# Reading side-chain substitutions in a minibinder for a Meloidogyne metalloendopeptidase

The surface that this 73-residue minibinder covered on a Meloidogyne metalloendopeptidase had a hydrophobic center, formed by a tryptophan, an isoleucine and a leucine, and a rim of basic and polar residues. All structures and binding outcomes described here were computed, not measured.

Target sequence: MIEDGLKLISQKTCIKFKKLDNSLENEEVKHLKFLHYGSGCGTLVGANGYNTSLKHSIYLDIDYCVTIGTVAHEVMHALGFHHEMIRADRNGSVWINFKAISDDMKRQYHRLKDTKQFNQRYDYGSVMHYPPEDYRSGIFEIISLMRDYQSTMGQRIDISFKDAKILNLVYCKNINIISILIK

Starting binder: MTEEDQELADELAEQFTEFLNDGPLDPNLRERFWDFMDRIREKFPDEPSPPRFSVSEDEDGDRFNMNISLEED

Modelled complex:
Amino acid sequence: MIEDGLKLISQKTCIKFKKLDNSLENEEVKHLKFLHYGSGCGTLVGANGYNTSLKHSIYLDIDYCVTIGTVAHEVMHALGFHHEMIRADRNGSVWINFKAISDDMKRQYHRLKDTKQFNQRYDYGSVMHYPPEDYRSGIFEIISLMRDYQSTMGQRIDISFKDAKILNLVYCKNINIISILIK
Amino acid sequence: MTEEDQELADELAEQFTEFLNDGPLDPNLRERFWDFMDRIREKFPDEPSPPRFSVSEDEDGDRFNMNISLEED
């Protein structure tokens, strides 16, 4: 599962992943660390991409949220990617129905003041885009201003063409090998 | 496109904005949103360019405005 999710990135970019064994020596090498933790999947966004810390933890709940697309989504967070619907320029592309969003989740939808966009337009199909509705209520939280893209939002099948393009722009001036630990 | 056309578009956008901000949760909101945009496109033909839509939001993200521009970009 994890390795197949990593292939979504490595097959479309210069980024390669090297699996390290779980020795004490490898805990001290810069790496992405995959942890099973029974409370959902999540990753803090990496400051300035991958290069700011010795390790970056990716939390996966194998029973509830782990798919190959979710693995790629969390790795992209570690590589410095925010959610697509919080782009500074989102308001030309989507409307956020905050009344449909629970109070404890509203902060997840607040627009960032400034985002790096690498000259790429808003990507409804990004693996970093939230689904447009709350699975439990069926009420739409996100409405596309371009109706044909409504069903594109929230996919977790693969990284998009634009996801891959931005990864290559940011990380592929040279071949990039990223060490991983799977716990 | 005239100044009067832009003023009318602004008035219609304000009415829809009030619905979006103050109206009830509506399971058909997606269709209402797109129906509004279609009616604007029908009322204001795409000469010199089609209507462009965007949303602006207040500082807290609790309220927003629908914006319509009839001018060339």
């Amino acid at each position: 599962m994890i390795e197949d999710g990593l292939k979504l990135i490595s097959q479309k970019t210069c980024i390669k992943f090297k699996k390290l064994d779980n020795s004490l020596e490898n805990e001290e090498v810069k790496h992405l660390k995959f942890l099973h933790y029974g409370s959902g999947c999540g990753t803090l966004v990496g400051a300035n991409g991958y290069n700011t810390s010795l390790k970056h933890s990716i939390y996966l709940d194998i029973d509830y949220c782990v798919t190959i697309g979710t693995v790629a989504h969390e790795v992209m967070h570690a590589l410095g990617f925010h959610h697509e619907m919080i782009r500074a320029d989102r308001n030309g592309s989507v409307w956020i129905n905050f009344k449909a969003i629970s109070d404890d989740m509203k902060r997840q939808y607040h627009r960032l003041k400034d985002t790096k966009q690498f000259n790429q337009r808003y990507d409804y199909g990004s693996v970093m885009h939230y689904p447009p509705e709350d699975y439990r209520s069926g009420i739409f939280e996100i409405i596309s201003l371009m109706r044909d893209y409504q069903s594109t939002m929230g996919q977790r099948i693969d990284i998009s063409f634009k996801d891959a393009k931005i990864l290559n722009l940011v990380y592929c001036k040279n071949i990039n090998i990223i060490s991983i630990l799977i716990k | 496109m005239t100044e009067e056309d832009q003023e009318l578009a602004d008035e219609l956008a304000e009415q829809f904005t009030e619905f979006l901000n103050d109206g009830p949760l509506d399971p058909n909101l997606r269709e209402r949103f797109w129906d509004f945009m279609d009616r604007i496109r029908e009322k204001f033909p795409d000469e010199p360019s089609p209507p462009r839509f965007s949303v602006s939001e207040d500082e807290d993200g609790d309220r927003f405005n629908m914006n319509i521009s009839l001018e060339e970009d």

At the start, binder Leu20, Leu29, Phe33, Val55 and Phe64 gathered around target Trp95, while the binder's second helix covered target Ile143 and Leu145. Binder Asp38 and Glu57 formed salt bridges with target Arg147 and Arg90, respectively. Each design was compared with its parent, the best design up to that point.

## L20P and F33Y

With L20P in the first helix and F33Y in the second, predicted affinity fell sharply. Both original residues had touched target Trp95, and the design could not be placed reliably. Proline may have disrupted its helix, or the added hydroxyl may have suited the hydrophobic center poorly.

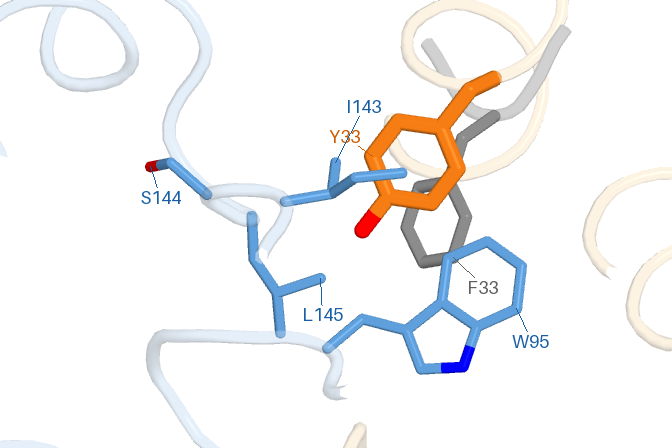
F33Y is shown near target Trp95, Ile143, Ser144 and Leu145, with the old side chain gray, the new one orange and target residues blue. Only one of the repeated predictions is pictured each time, with dashes for its possible hydrogen bonds; only those that persist from model to model count as bonds in the text.

## F33K

F33K alone was computed to be strongly unfavorable. Binder Phe33 had rested against target Trp95, Ile143 and Leu145, and no dependable binding mode emerged with lysine. Burying a charge among those side chains was probably costly, as was losing the ring.

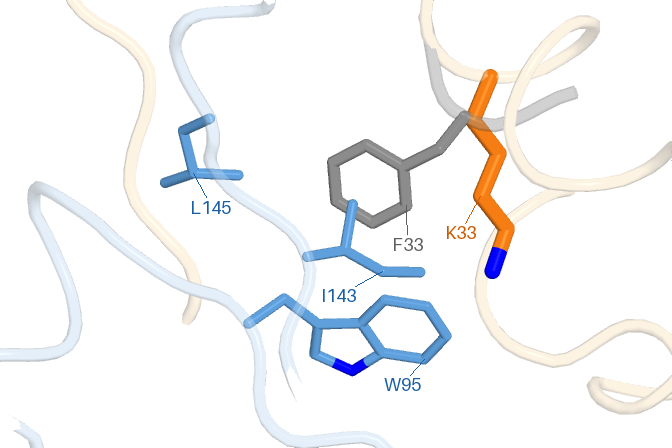
F33K is shown with target Trp95, Ile143 and Leu145.

## S54Y and S56L

The design with S54Y and S56L in the first strand was predicted to bind far more weakly. Both serines had only grazed the target near Asn91, yet replacing them left the binder's placement uncertain. Larger side chains may have crowded the strand's approach.

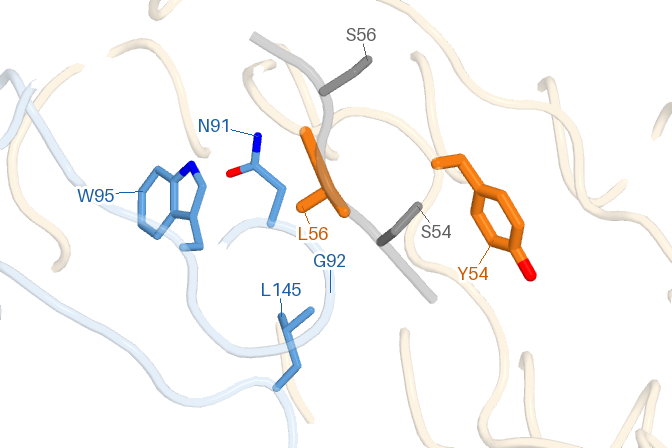
S54Y and S56L are overlaid on the parent's pose beside target Asn91, Gly92, Trp95 and Leu145.

## S49Y

Predicted affinity rose greatly with the loop substitution S49Y, and this design became the parent. Neither serine nor tyrosine touched the target consistently, so direct contacts did not explain the gain. Elsewhere, binder Glu57 reached target Phe98 and binder Phe64 reached target Asn97 and Lys99, while binder Leu20 and Gly23 lost backbone hydrogen bonds to that lysine.

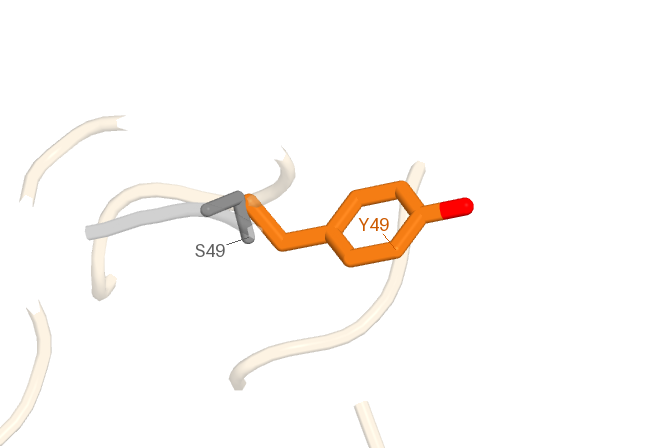
S49Y is shown with no target residue near enough to draw.

## P24A and S69K

The loop substitutions P24A and S69K were computed to be favorable, and both were carried forward. Unlike the proline, binder Ala24 lay against target Trp95 and Lys99, and its backbone hydrogen-bonded to target Asn97. Binder position 69 made no lasting contact before or after, so P24A seemed the likelier cause, although it was not tested alone.

Binder Arg41 also gained a hydrogen bond to the backbone of target Leu145, a residue that binder Met37 stopped touching. Binder Tyr49 and Pro51 now met target Arg121 and Gly92, respectively.

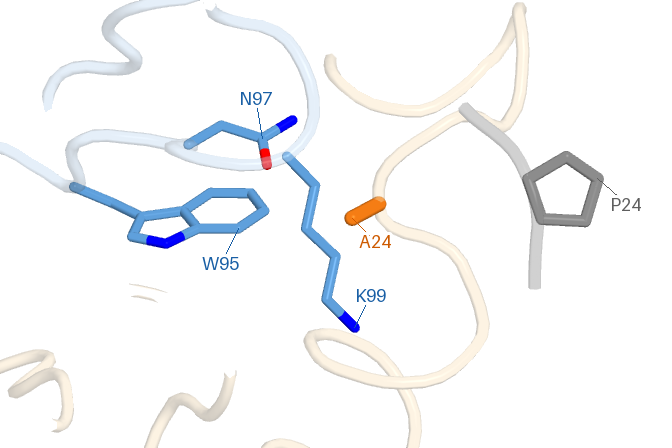
P24A is shown with target Trp95, Asn97 and Lys99, with the old binder overlaid on the new pose.

## L29V and F36M

With L29V and F36M in the second helix, the design was predicted to bind more tightly and became the parent. Binder Val29 kept leucine's contacts with target Trp95 and Ile143, while position 36 still lacked a stable contact. Binder Met37 returned to target Leu145, suggesting that either substitution, or both, had subtly adjusted helix packing.

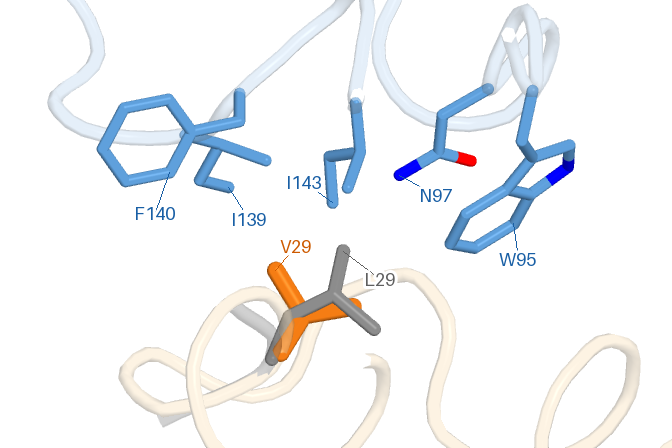
L29V is shown among target Trp95, Asn97, Ile139, Phe140 and Ile143.

## F33A and M36L

F33A with M36L was far inferior by the score. No reliable complex was modelled. Alanine was presumably too small to span target Trp95, Ile143 and Leu145 as phenylalanine had, though an indirect effect of M36L could not be excluded.

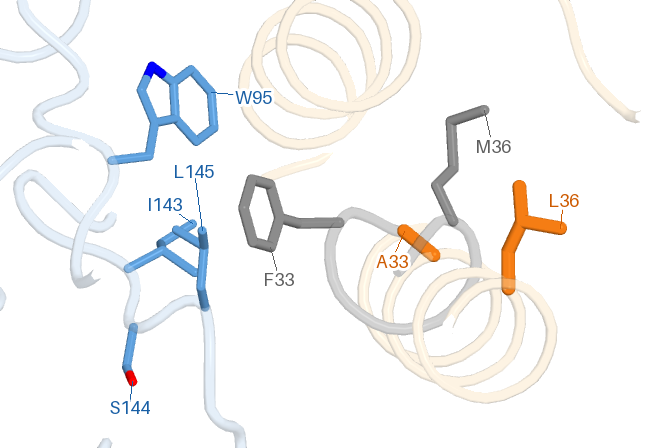
F33A and M36L are overlaid on the parent's pose near target Trp95, Ile143, Ser144 and Leu145.

## R30A and M37L

R30A and M37L left predicted affinity essentially unchanged, so the parent was retained. Binder Ala30 kept arginine's contact with target Phe140 and added Ile143, while binder Leu37 covered target Leu145 as methionine had. The salt bridge to target Arg147 passed from binder Asp38 to Glu31. Similar interactions had apparently replaced those lost.

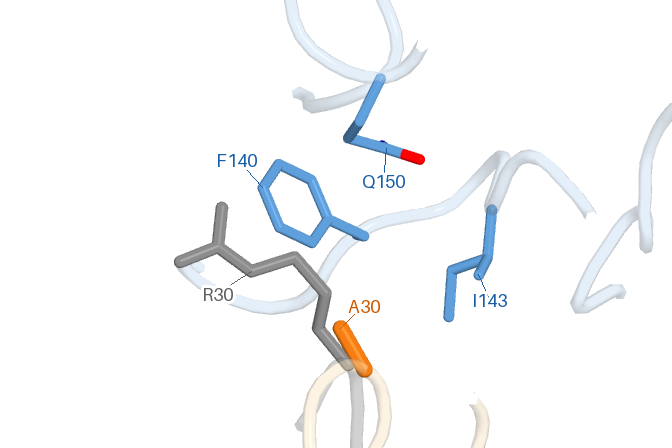
R30A is shown beside target Phe140, Ile143 and Gln150.

## N21E and R41A

Predicted affinity was much lower with the helix substitutions N21E and R41A. The backbone of binder Asn21 had hydrogen-bonded to target Lys99, and binder Arg41 to the backbone of target Leu145. The new design had no trustworthy placement. Losing the arginine's bond may have mattered, but the two effects could not be separated.

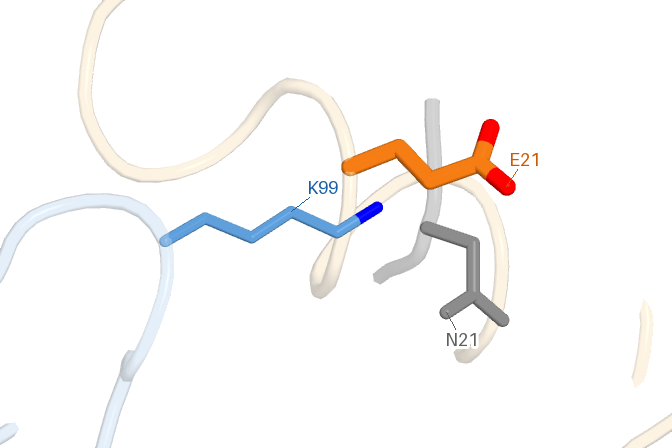
N21E is overlaid on the parent's pose next to target Lys99.

## L25G and F33M

The design carrying L25G and F33M was predicted to bind more weakly. Glycine gave up the loop leucine's contacts with target Lys99 and Ala100. Binder Met33 still reached target Ile143 and Leu145 but missed Trp95, suggesting that a flexible hydrophobic chain only partly replaced the ring. Either loss could have contributed.

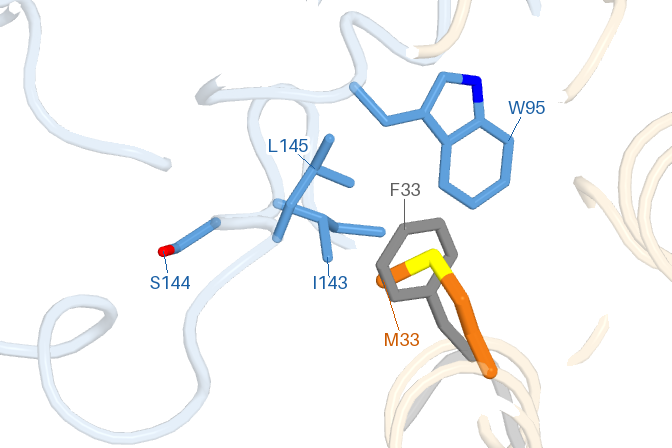
F33M is shown with target Trp95, Ile143, Ser144 and Leu145.

## M37W and G61S

M37W and G61S were computed to be highly unfavorable. Binder Trp37 only brushed target Leu145, where methionine had packed, and binder Ser61 lost glycine's faint contact with target Phe98. Binder Arg41, Tyr49 and Pro51 also lost contacts, although new salt bridges formed elsewhere. Tryptophan may have been too bulky, or the loop may have needed glycine's flexibility.

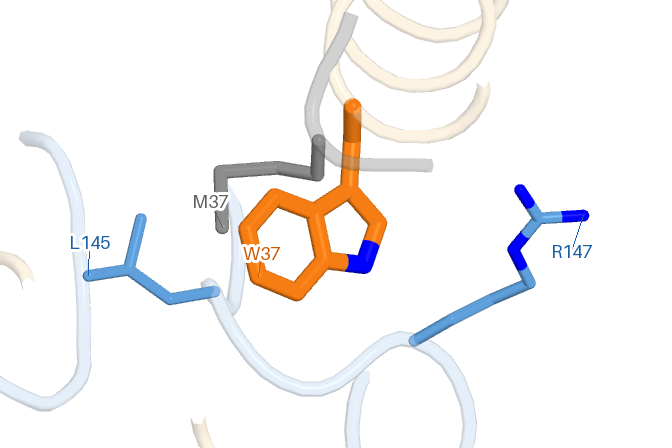
M37W is shown beside target Leu145 and Arg147.

## F33P

Predicted affinity fell steeply with F33P. Of phenylalanine's contacts, proline kept only a trace of the one with target Ile143. The binder shifted, and its Ala24 and Val29 left target Trp95. Proline probably distorted the second helix while also leaving the hydrophobic center poorly covered.

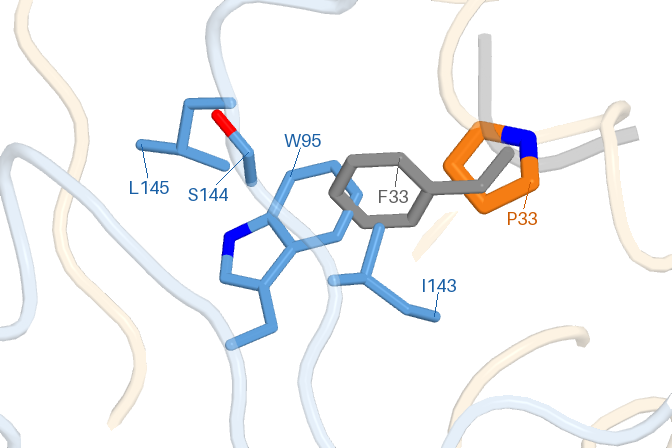
F33P is shown near target Trp95, Ile143, Ser144 and Leu145.

## R30H and E57R

With R30H and E57R, the design was predicted to bind much more weakly. Binder His30 touched target Phe140 and Ile143, as the tolerated alanine had. Binder Arg57, however, lost glutamate's salt bridge to target Arg90 and its contact with target Phe98, and the binder moved. The charge reversal was the more plausible cause.

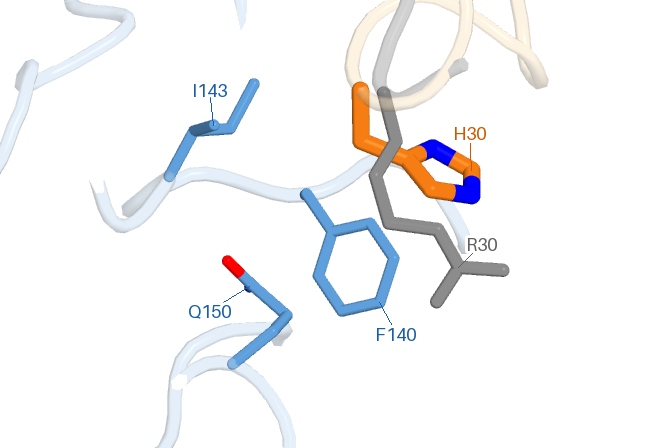
R30H is shown with target Phe140, Ile143 and Gln150.

## D62Y and F64Y

D62Y in a loop and F64Y in the second strand gave a design far inferior by the score. Where aspartate had just skimmed target Lys99, binder Tyr62 engaged target Phe98, Lys106 and His110. Binder Tyr64 stopped packing against target Asn97 but hydrogen-bonded to the nearby target backbone. Meanwhile, binder Ala24, Met37 and Tyr49 lost contacts, so the new interactions may have come at the expense of the wider fit.

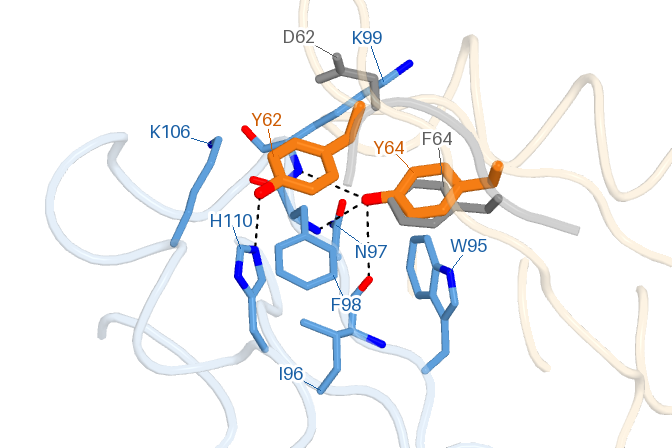
F64Y and D62Y are shown with target Trp95, Ile96, Asn97, Phe98, Lys99, Lys106 and His110.

## E57F

E57F on its own was computed to be very unfavorable. Phenylalanine lay against target Trp95 and Leu145 in place of glutamate's partners, Arg90 and Phe98. Binder Glu59 took over the salt bridge, but binder Ala24, Tyr49 and Pro51 lost contacts. Glutamate at position 57 therefore seemed to help align the binder as well as pair a charge.

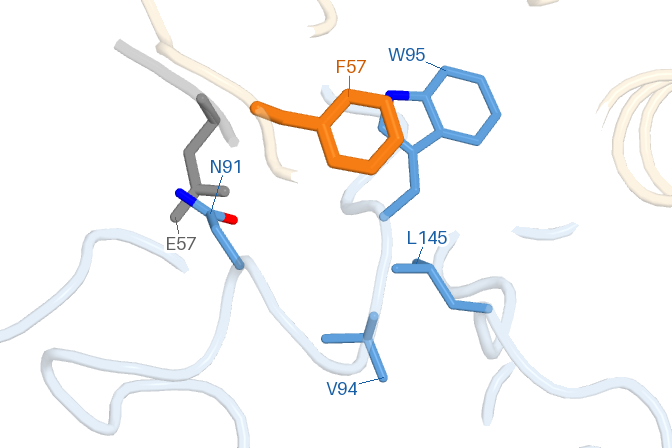
E57F is shown with target Asn91, Val94, Trp95 and Leu145, with the old binder overlaid on the new pose.

## V55S and G61M

Predicted affinity was far lower with V55S and G61M. Binder Val55 had rested on target Trp95 and made backbone hydrogen bonds with target Asn91, and serine kept none of this. The binder sat in a different orientation, its Met61 grazing target Arg111 and Lys113. Valine's packing may have held the strand in place, though losing the loop glycine could also have mattered.

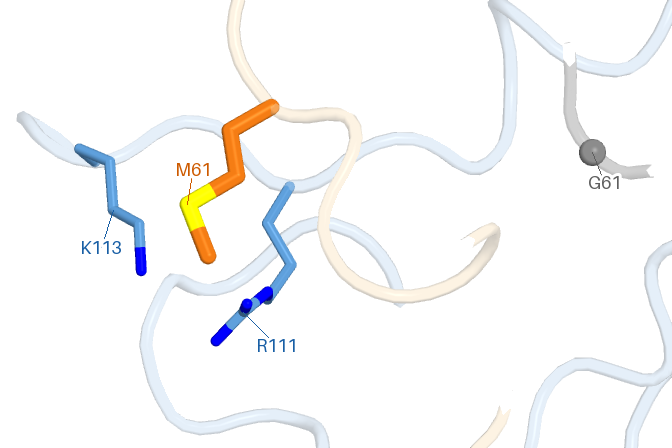
G61M is shown near target Arg111 and Lys113, with the old binder overlaid on the new pose.

## A24S and G61V

A24S together with G61V was predicted to bind far more weakly. Binder Ala24 had nestled against target Trp95 and Lys99, and the design could not be positioned with confidence. A hydroxyl may have been unwelcome there, or valine may have strained the loop at binder position 61.

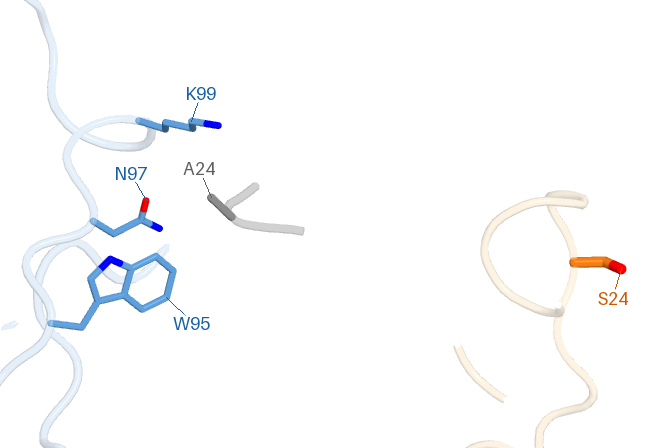
A24S is overlaid on the parent's pose beside target Trp95, Asn97 and Lys99.

## A24V

Predicted affinity fell with A24V alone. Valine preserved the backbone hydrogen bond to target Asn97 but lost alanine's packing against target Trp95 and Lys99, and binder Met37 left target Leu145. The branched side chain was probably too large to let the loop sit as closely.

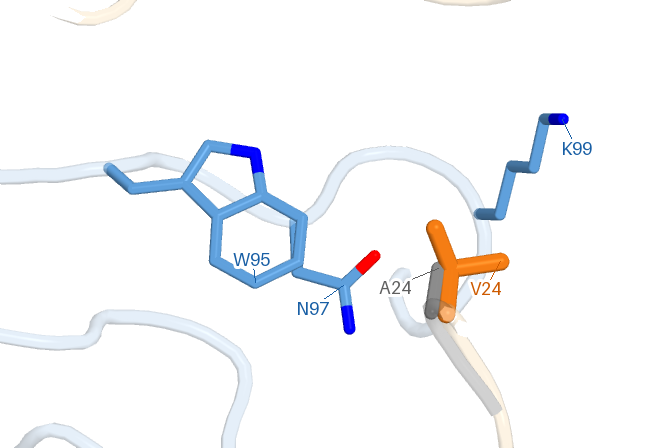
A24V is shown with target Trp95, Asn97 and Lys99.

## The resulting binder

The best design overall arose when L29V and F36M were added to S49Y, P24A and S69K. Its predicted affinity was much higher than that of the starting binder, and its interface was modelled with confidence.

Final binder: MTEEDQELADELAEQFTEFLNDGALDPNVRERFWDMMDRIREKFPDEPYPPRFSVSEDEDGDRFNMNIKLEED

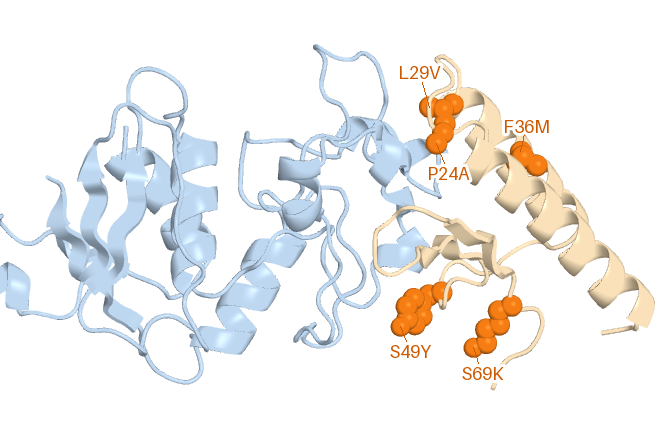
The whole final complex is shown with the target pale blue, the binder pale orange and side chains that differ from the start as orange spheres.

## What this target wanted from a binder

The predictions favored close hydrophobic cover over target Trp95, Ile143 and Leu145. Binder Phe33 spanned this patch, and every design that replaced it fared worse. Around it, the preferred binder had small Ala24, aliphatic Leu20, Leu25, Val29 and Val55, aromatic Trp34 and Phe64, and a medium-sized hydrophobic residue at position 37. Binder Tyr49 was strongly favored over serine, for reasons its contacts left unclear.

At the rim, the favored arrangement paired binder Glu57 with target Arg90, placed an acidic residue near target Arg147, and kept hydrogen bonds to target Asn91, Asn97 and the Leu145 backbone.

The predictions argued against lysine or proline at binder position 33, extra bulk at 24, and replacing the acid at 57. Paired substitutions suggested, less certainly, keeping binder Gly61 and small residues at 54 and 56. New contacts at the edge were not rewarded when the existing packing loosened.